User: A methionine at the very start of the target chain lies beside a site made mostly of strands. The target is a DUF2283 domain-containing protein from Chryseobacterium, possibly just one domain of it, and the binder is a nanobody. How do they meet?

Target: MKVFDYQNQDGKFIFISKDFPKSIEEKEVNLPKSIVIDYEIKHNATTHELHIKESRNGNILVYDVTNLSHNTLQKLIEDIKKSIRMNNFYLHKHFIPVS

Starting nanobody: EVQLVESGGGLVQPGGSLRLSCAASGFSISGYRMAWFRQAPGKEREFVAESGPFGQLIYGASVVGRFTMSRDDSKNTVYLQMNSLRAEDTAVYYCAATPATSTSDDYDYWGQGTLVTVSS

This is the structural model for those sequences.
Amino acid sequence: MKVFDYQNQDGKFIFISKDFPKSIEEKEVNLPKSIVIDYEIKHNATTHELHIKESRNGNILVYDVTNLSHNTLQKLIEDIKKSIRMNNFYLHKHFIPVS
Amino acid sequence: EVQLVESGGGLVQPGGSLRLSCAASGFSISGYRMAWFRQAPGKEREFVAESGPFGQLIYGASVVGRFTMSRDDSKNTVYLQMNSLRAEDTAVYYCAATPATSTSDDYDYWGQGTLVTVSS
Repeated sequence: MKVFDYQNQDGKFIFISKDFPKSIEEKEVNLPKSIVIDYEIKHNATTHELHIKESRNGNILVYDVTNLSHNTLQKLIEDIKKSIRMNNFYLHKHFIPVS
Repeated sequence: EVQLVESGGGLVQPGGSLRLSCAASGFSISGYRMAWFRQAPGKEREFVAESGPFGQLIYGASVVGRFTMSRDDSKNTVYLQMNSLRAEDTAVYYCAATPATSTSDDYDYWGQGTLVTVSS
């Protein structure tokens, strides 16, 4: 899926995709923040990929972020980092029930 | 009637490549989440990859970077390009489909499978 923009909403990211030249309509795909436990940016010869490790099965969600501007991609990475930190904080609080 | 027919399985050496195909009939894949699963002898069925109708891709951690899933809605077919094959990739590979609107982890339709053997 080629990502052209994103939105940071409460509880989720929304990725905006287009299917040029077949359609100019924007498509929205949701990524729940609660399932994001790790990320990686992979650089191939012609593409840049965002790899998201999800919590339920450890599967890897793959997004083509080549068409994001540098500033938008950096903002997305910072927002993902914040979401992972919040998830790790929440897990520690709930997985250590002695308090 | 609804059918999913896998093909392209066979014997290959470690480090080799294979390309699997899954031809669908009785429905259009354009509205479906299409997936590959595999099952080795004596093991549980394992998720391999999924392609959503908007091009969203999901891979199992053991195959990401080696396997590439694609779809061709005009041919009503999905593919699994398998590179850098290992002995542990030996399994029967199944194609599966469920409507894009489904919230279930289960798939409605399954193929009969194609055998992939990775052996030196």

Reply: Every structure and binding outcome here comes from computation, not experiment. Numbering runs sequentially along each chain, without an antibody scheme.

In the binder's CDR2, Gly55, Leu57 and Tyr59 form backbone hydrogen bonds with target Met1, Val62 and Ile60, respectively. Binder Phe54 rests against target Lys27, Gln56 against Val29, Ile58 against Asn59 and Leu61, and Tyr59 against Val62. From the framework, Phe47 touches target Asn59 and Val64 touches target Ile60. In CDR3, Asp105 forms a salt bridge with target Arg56.

User: The first trial is p.Phe54Tyr in the binder. How does predicted affinity change?

Reply: Predicted affinity rises. Both rings lie against target Lys27, so the contacts do not explain the gain. Tyrosine may keep a flat face for the lysine's carbon chain while its hydroxyl suits the polar surroundings. This becomes the best design so far.

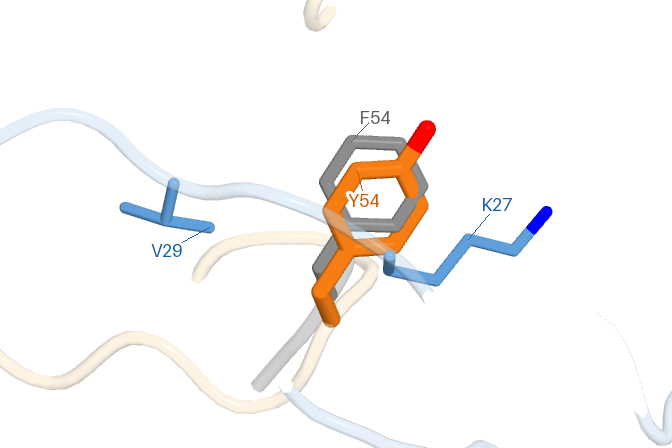
The p.Phe54Tyr mutation near target Lys27 and Val29, with the old side chain gray, the new one orange and target residues blue. Each close-up shows one of several predicted models, with close polar atoms joined by dashes; the description keeps to bonds found in a majority of the models.

User: With Tyr54 in place, is binding preserved, improved or reduced by p.Ile58Gln?

Reply: Greatly reduced, the prediction says. Glutamine still touches target Asn59 and Leu61, and adds a hydrogen bond to that asparagine, but the pose shifts. The bond probably cannot repay the loss of a hydrophobic partner for the leucine. Ile58 stays.

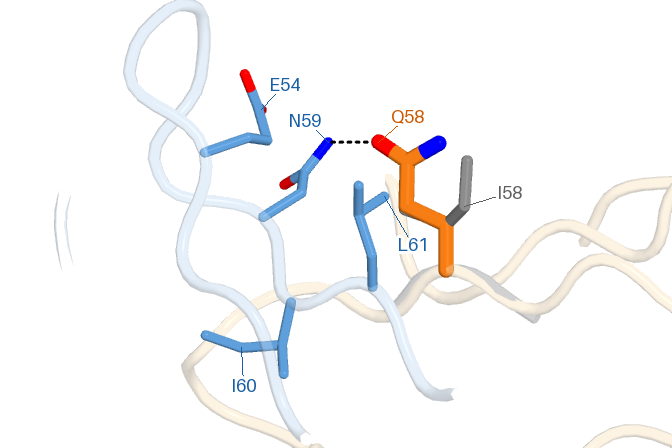
The p.Ile58Gln mutation with target Glu54, Asn59, Ile60 and Leu61.

User: Should I expect p.Ile58Tyr to boost binding?

Reply: No, expect a steep decline. The variant cannot be placed reliably on the target, so its contacts are unknown. Together with the glutamine result, this suggests that the space beside target Asn59 and Leu61 suits something compact and nonpolar. Isoleucine is retained.

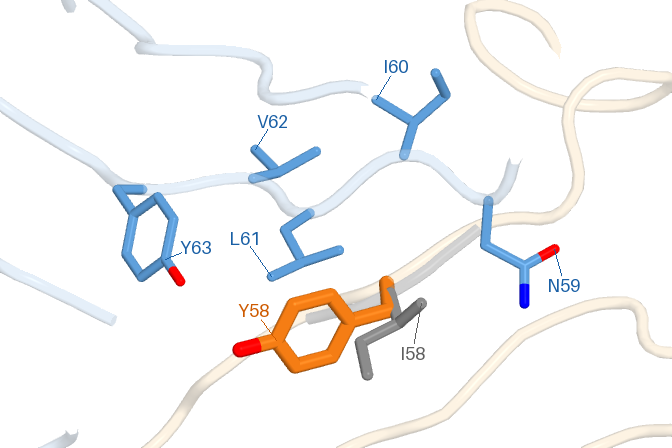
The p.Ile58Tyr variant laid onto the earlier pose, with target Asn59, Ile60, Leu61, Val62 and Tyr63.

User: What does p.Gly55Met do to predicted affinity?

Reply: Predicted affinity falls. The backbone hydrogen bond to target Met1 survives, but neighbouring binder Gln56 loses touch with target Val29. Glycine can adopt backbone angles that other residues resist, so a side chain here may strain the loop. The mutation is dropped.

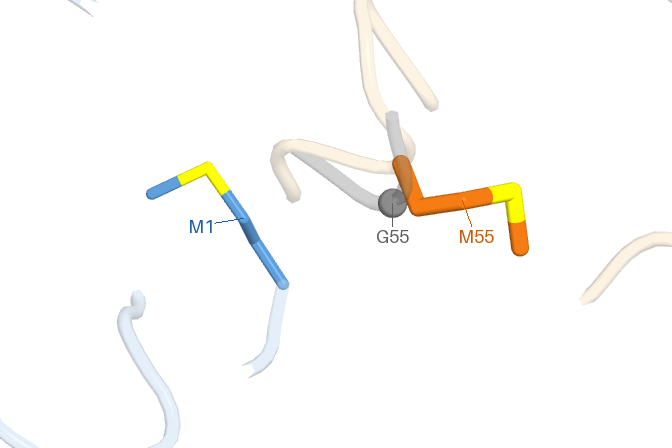
The p.Gly55Met mutation beside target Met1.

User: Does p.Gln56Phe preserve, improve or reduce binding?

Reply: It sharply reduces predicted binding. Glutamine sits against target Val29, whereas phenylalanine yields no dependable arrangement of the two proteins. A ring might seem a natural partner for valine, but it may be too bulky here. The best design so far is unchanged.

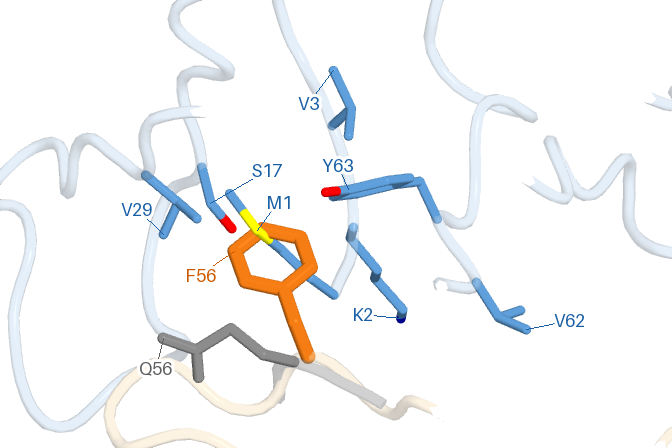
The p.Gln56Phe variant laid onto the earlier pose, with nearby target residues including Met1, Val29, Val62 and Tyr63.

User: Is a boost likely from p.Tyr54Gln?

Reply: No, a decline is predicted. Glutamine reaches target Lys27 just as tyrosine does, so the contacts alone give no reason. A flexible amide may make a poorer surface for the lysine than a rigid ring. Tyr54 remains.

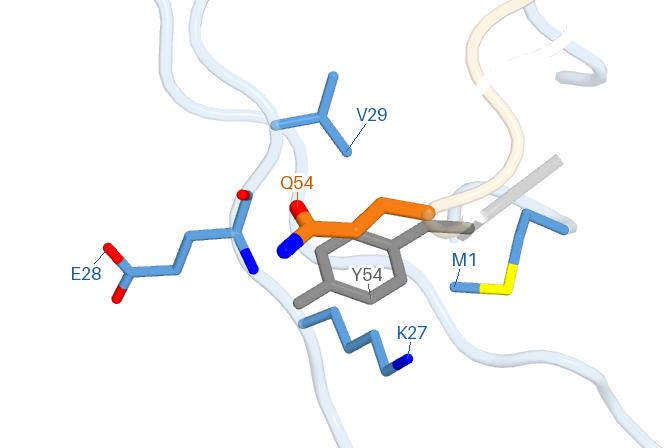
The p.Tyr54Gln mutation with target Met1, Lys27, Glu28 and Val29.

User: Describe the change in predicted affinity from p.Gly55Leu.

Reply: It falls, although leucine keeps the backbone hydrogen bond to target Met1. Like methionine, it adds bulk without gaining a partner, which fits the idea that the loop needs glycine's small size or freedom. Gly55 is kept.

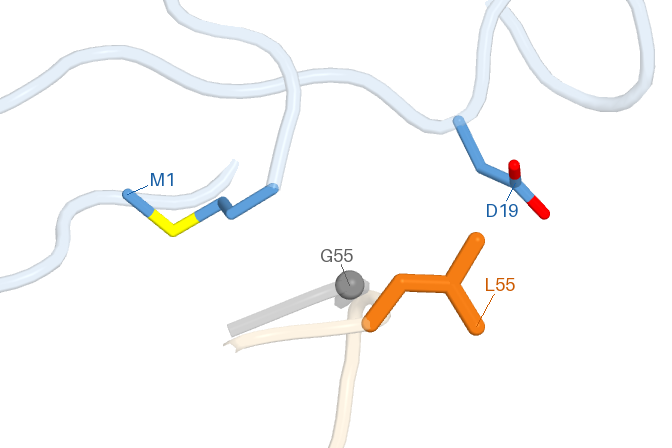
The p.Gly55Leu mutation near target Met1 and Asp19.

User: Is binding preserved, improved or reduced following p.Tyr59Trp?

Reply: Heavily reduced, by prediction. Tyrosine bonds through its backbone to target Ile60 and leans on target Val62, while the tryptophan variant has no trustworthy placement. Its larger double ring may fit poorly along this strand. The mutation is discarded.

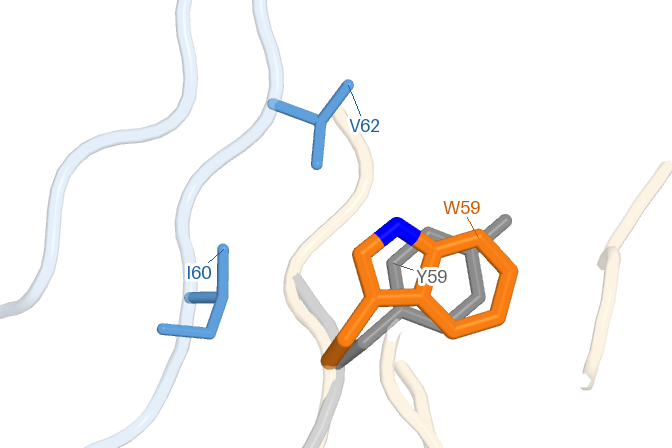
The p.Tyr59Trp variant laid onto the earlier pose, with target Ile60 and Val62.

User: Should I expect p.Tyr59Ile to strengthen binding?

Reply: No, expect a large drop. Again the modelled complex is too uncertain to show whether the contacts with target Ile60 and Val62 survive. With both a larger and a smaller hydrophobic residue faring badly, tyrosine's shape seems to matter, and it stays.

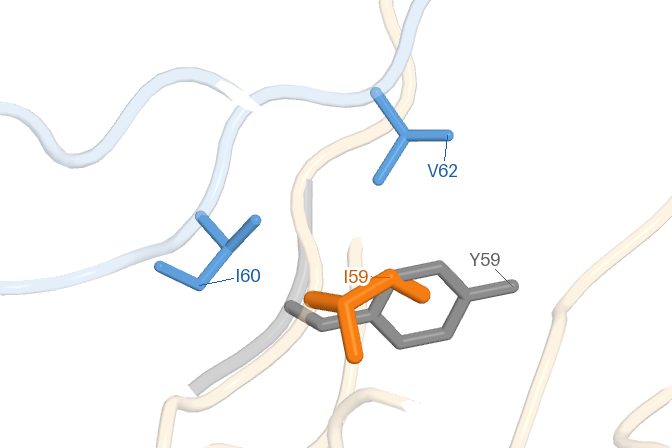
The p.Tyr59Ile mutation beside target Ile60 and Val62.

User: How does predicted affinity respond to p.Leu57Arg?

Reply: It falls steeply. Arginine keeps the backbone bond to target Val62, adds side-chain contact there and forms a salt bridge with target Glu49. Meanwhile, binder Gly55 loses its bond to target Met1. Accommodating the long, charged side chain may disturb the loop, and an exposed salt bridge often repays little. Leu57 is retained.

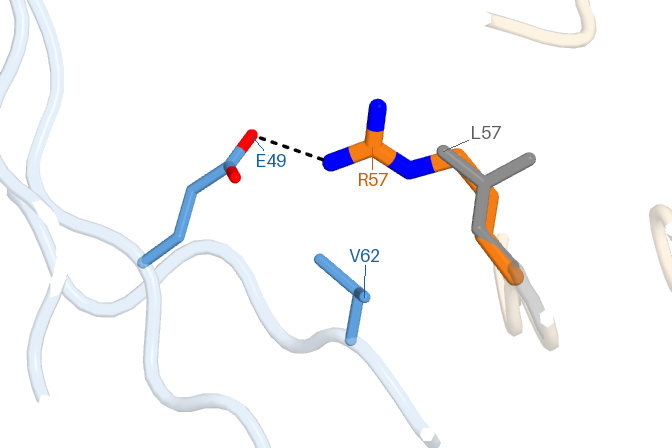
The p.Leu57Arg mutation with target Glu49 and Val62.

User: Does p.Leu57Ile leave binding preserved, improved or reduced?

Reply: Much reduced in the prediction, with no reliable binding geometry. Leucine's contact is a backbone bond to target Val62, which isoleucine could in principle also make, so contacts offer little explanation. Branching nearer the backbone may spoil the fit. The best design so far still carries only p.Phe54Tyr.

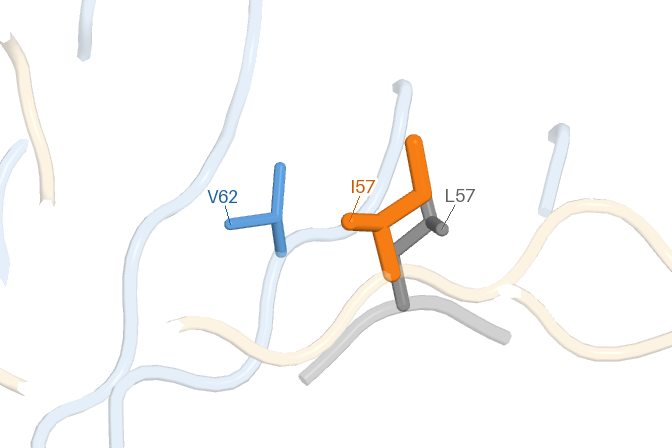
The p.Leu57Ile mutation beside target Val62.

User: Would you expect p.Gln56Pro to boost binding?

Reply: Yes, a boost is predicted. Where glutamine touches target Val29, proline nestles against target Leu61 and Tyr63. Its compact, nonpolar ring suits those side chains and may also stiffen the loop. Binder Gly55 loses its bond to target Met1, so that bond appears dispensable here. The best design so far is now p.Phe54Tyr/p.Gln56Pro.

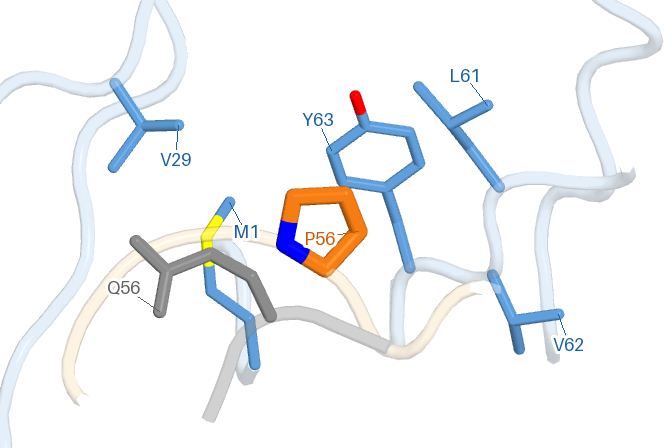
The p.Gln56Pro mutation with target Met1, Val29, Leu61, Val62 and Tyr63.

User: On that background, what happens to predicted affinity with p.Tyr54Ser?

Reply: It holds about steady, even though serine only grazes target Lys27. A ring therefore seems unnecessary, at least alongside Pro56. Serine and tyrosine share a hydroxyl that phenylalanine and glutamine lack, but no hydrogen bond appears to support that explanation. With no clear gain, Tyr54 stays.

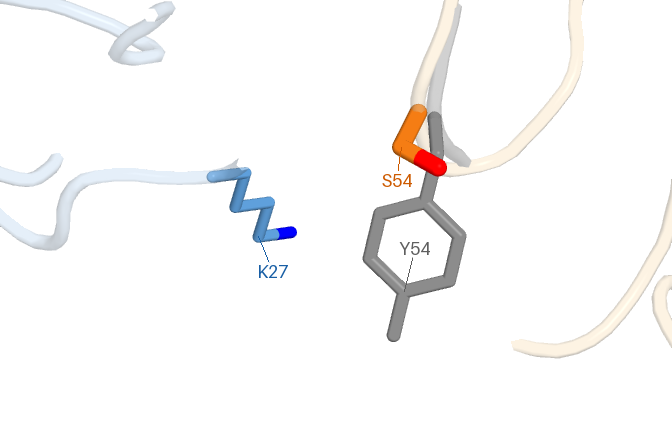
The p.Tyr54Ser mutation near target Lys27.

User: Is binding preserved, improved or reduced with p.Pro56Met?

Reply: Predicted binding is severely reduced. Proline's fit against target Leu61 and Tyr63 gives way to a complex that cannot be modelled with confidence. Since phenylalanine also fares badly here, proline's advantage probably lies in its shape and backbone constraint more than in hydrophobicity alone. Pro56 remains.

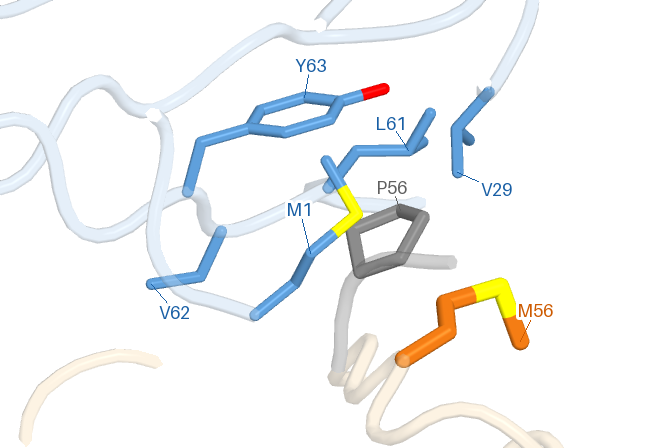
The p.Pro56Met variant laid onto the earlier pose, with target Met1, Val29, Leu61, Val62 and Tyr63.

User: Should I expect a boost from p.Thr98Ile, in CDR3?

Reply: No, expect essentially no change. Neither threonine nor isoleucine makes a lasting contact with the target, so the added hydrophobic surface presumably has nothing to meet. The mutation is not carried forward.

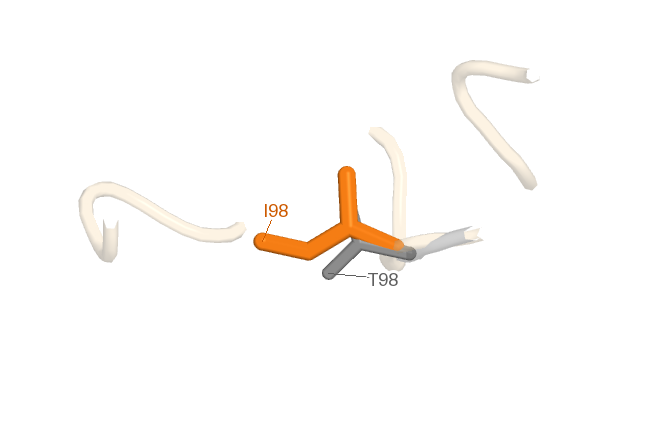
The p.Thr98Ile mutation, with no target residue close enough to draw.

User: What is the change in predicted affinity from p.Tyr59Ile, now that Pro56 is present?

Reply: It falls, though less severely than on the earlier background. Isoleucine keeps the backbone bond to target Ile60 but loses tyrosine's contact with target Val62. Binder Leu57 now settles against that valine, and binder Asp73 comes close to the like-charged target Asp19. The lost ring contact and the repulsion may both contribute. Tyr59 is kept.

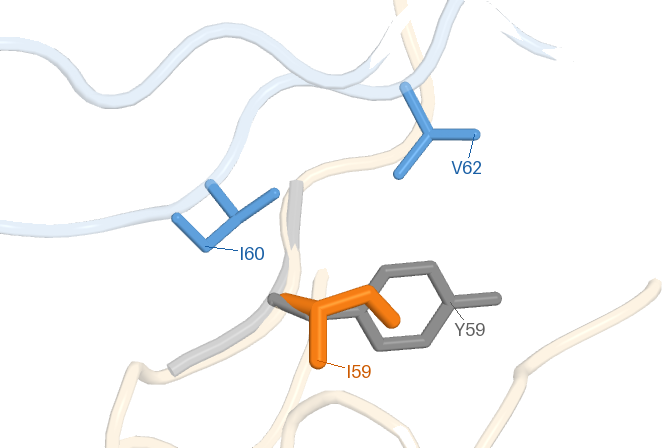
The p.Tyr59Ile mutation in the Pro56 design, with target Ile60 and Val62.

User: Which design comes out best overall?

Reply: The nanobody carrying p.Phe54Tyr/p.Gln56Pro. It is predicted to bind far better than the starting design, and its interface is modelled with confidence.

Final nanobody: EVQLVESGGGLVQPGGSLRLSCAASGFSISGYRMAWFRQAPGKEREFVAESGPYGPLIYGASVVGRFTMSRDDSKNTVYLQMNSLRAEDTAVYYCAATPATSTSDDYDYWGQGTLVTVSS

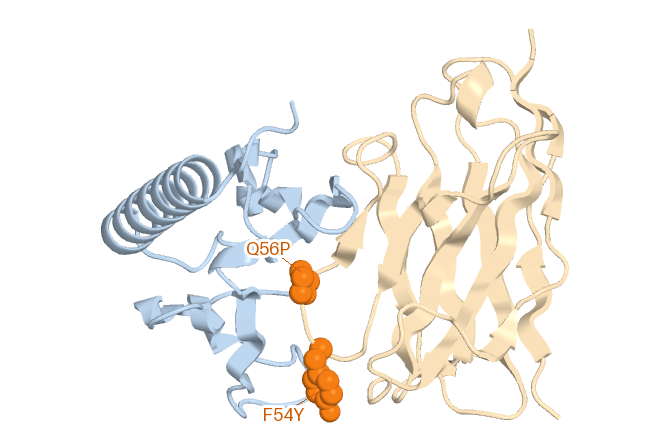
The whole final complex, target pale blue and binder pale orange, with the side chains of p.Phe54Tyr/p.Gln56Pro as orange spheres.

User: What does this target want from a binder?

Reply: The predictions favor a CDR2 that runs along the target strand from Asn59 to Tyr63, held by backbone bonds from binder Leu57 to target Val62 and from binder Tyr59 to target Ile60. They favor leucine at binder position 57, a compact hydrophobic isoleucine at 58 against target Asn59 and Leu61, and a tyrosine ring at 59 over target Val62. Just before these, they prefer glycine at 55 and proline at 56, the latter against target Leu61 and Tyr63. Position 54, by target Lys27, is more forgiving: tyrosine does well, and serine about matches it when Pro56 is present.

Binder Phe47, Val64 and Asp105 keep their contacts with target Asn59, Ile60 and Arg56, but are never varied, so their importance is untested.

The predictions argue against glutamine at binder position 54, bulky side chains at 55 or 56, and even conservative-looking swaps at 57 or 59. They also warn against trading a well-fitting hydrophobic residue at 57 or 58 for a new salt bridge or hydrogen bond.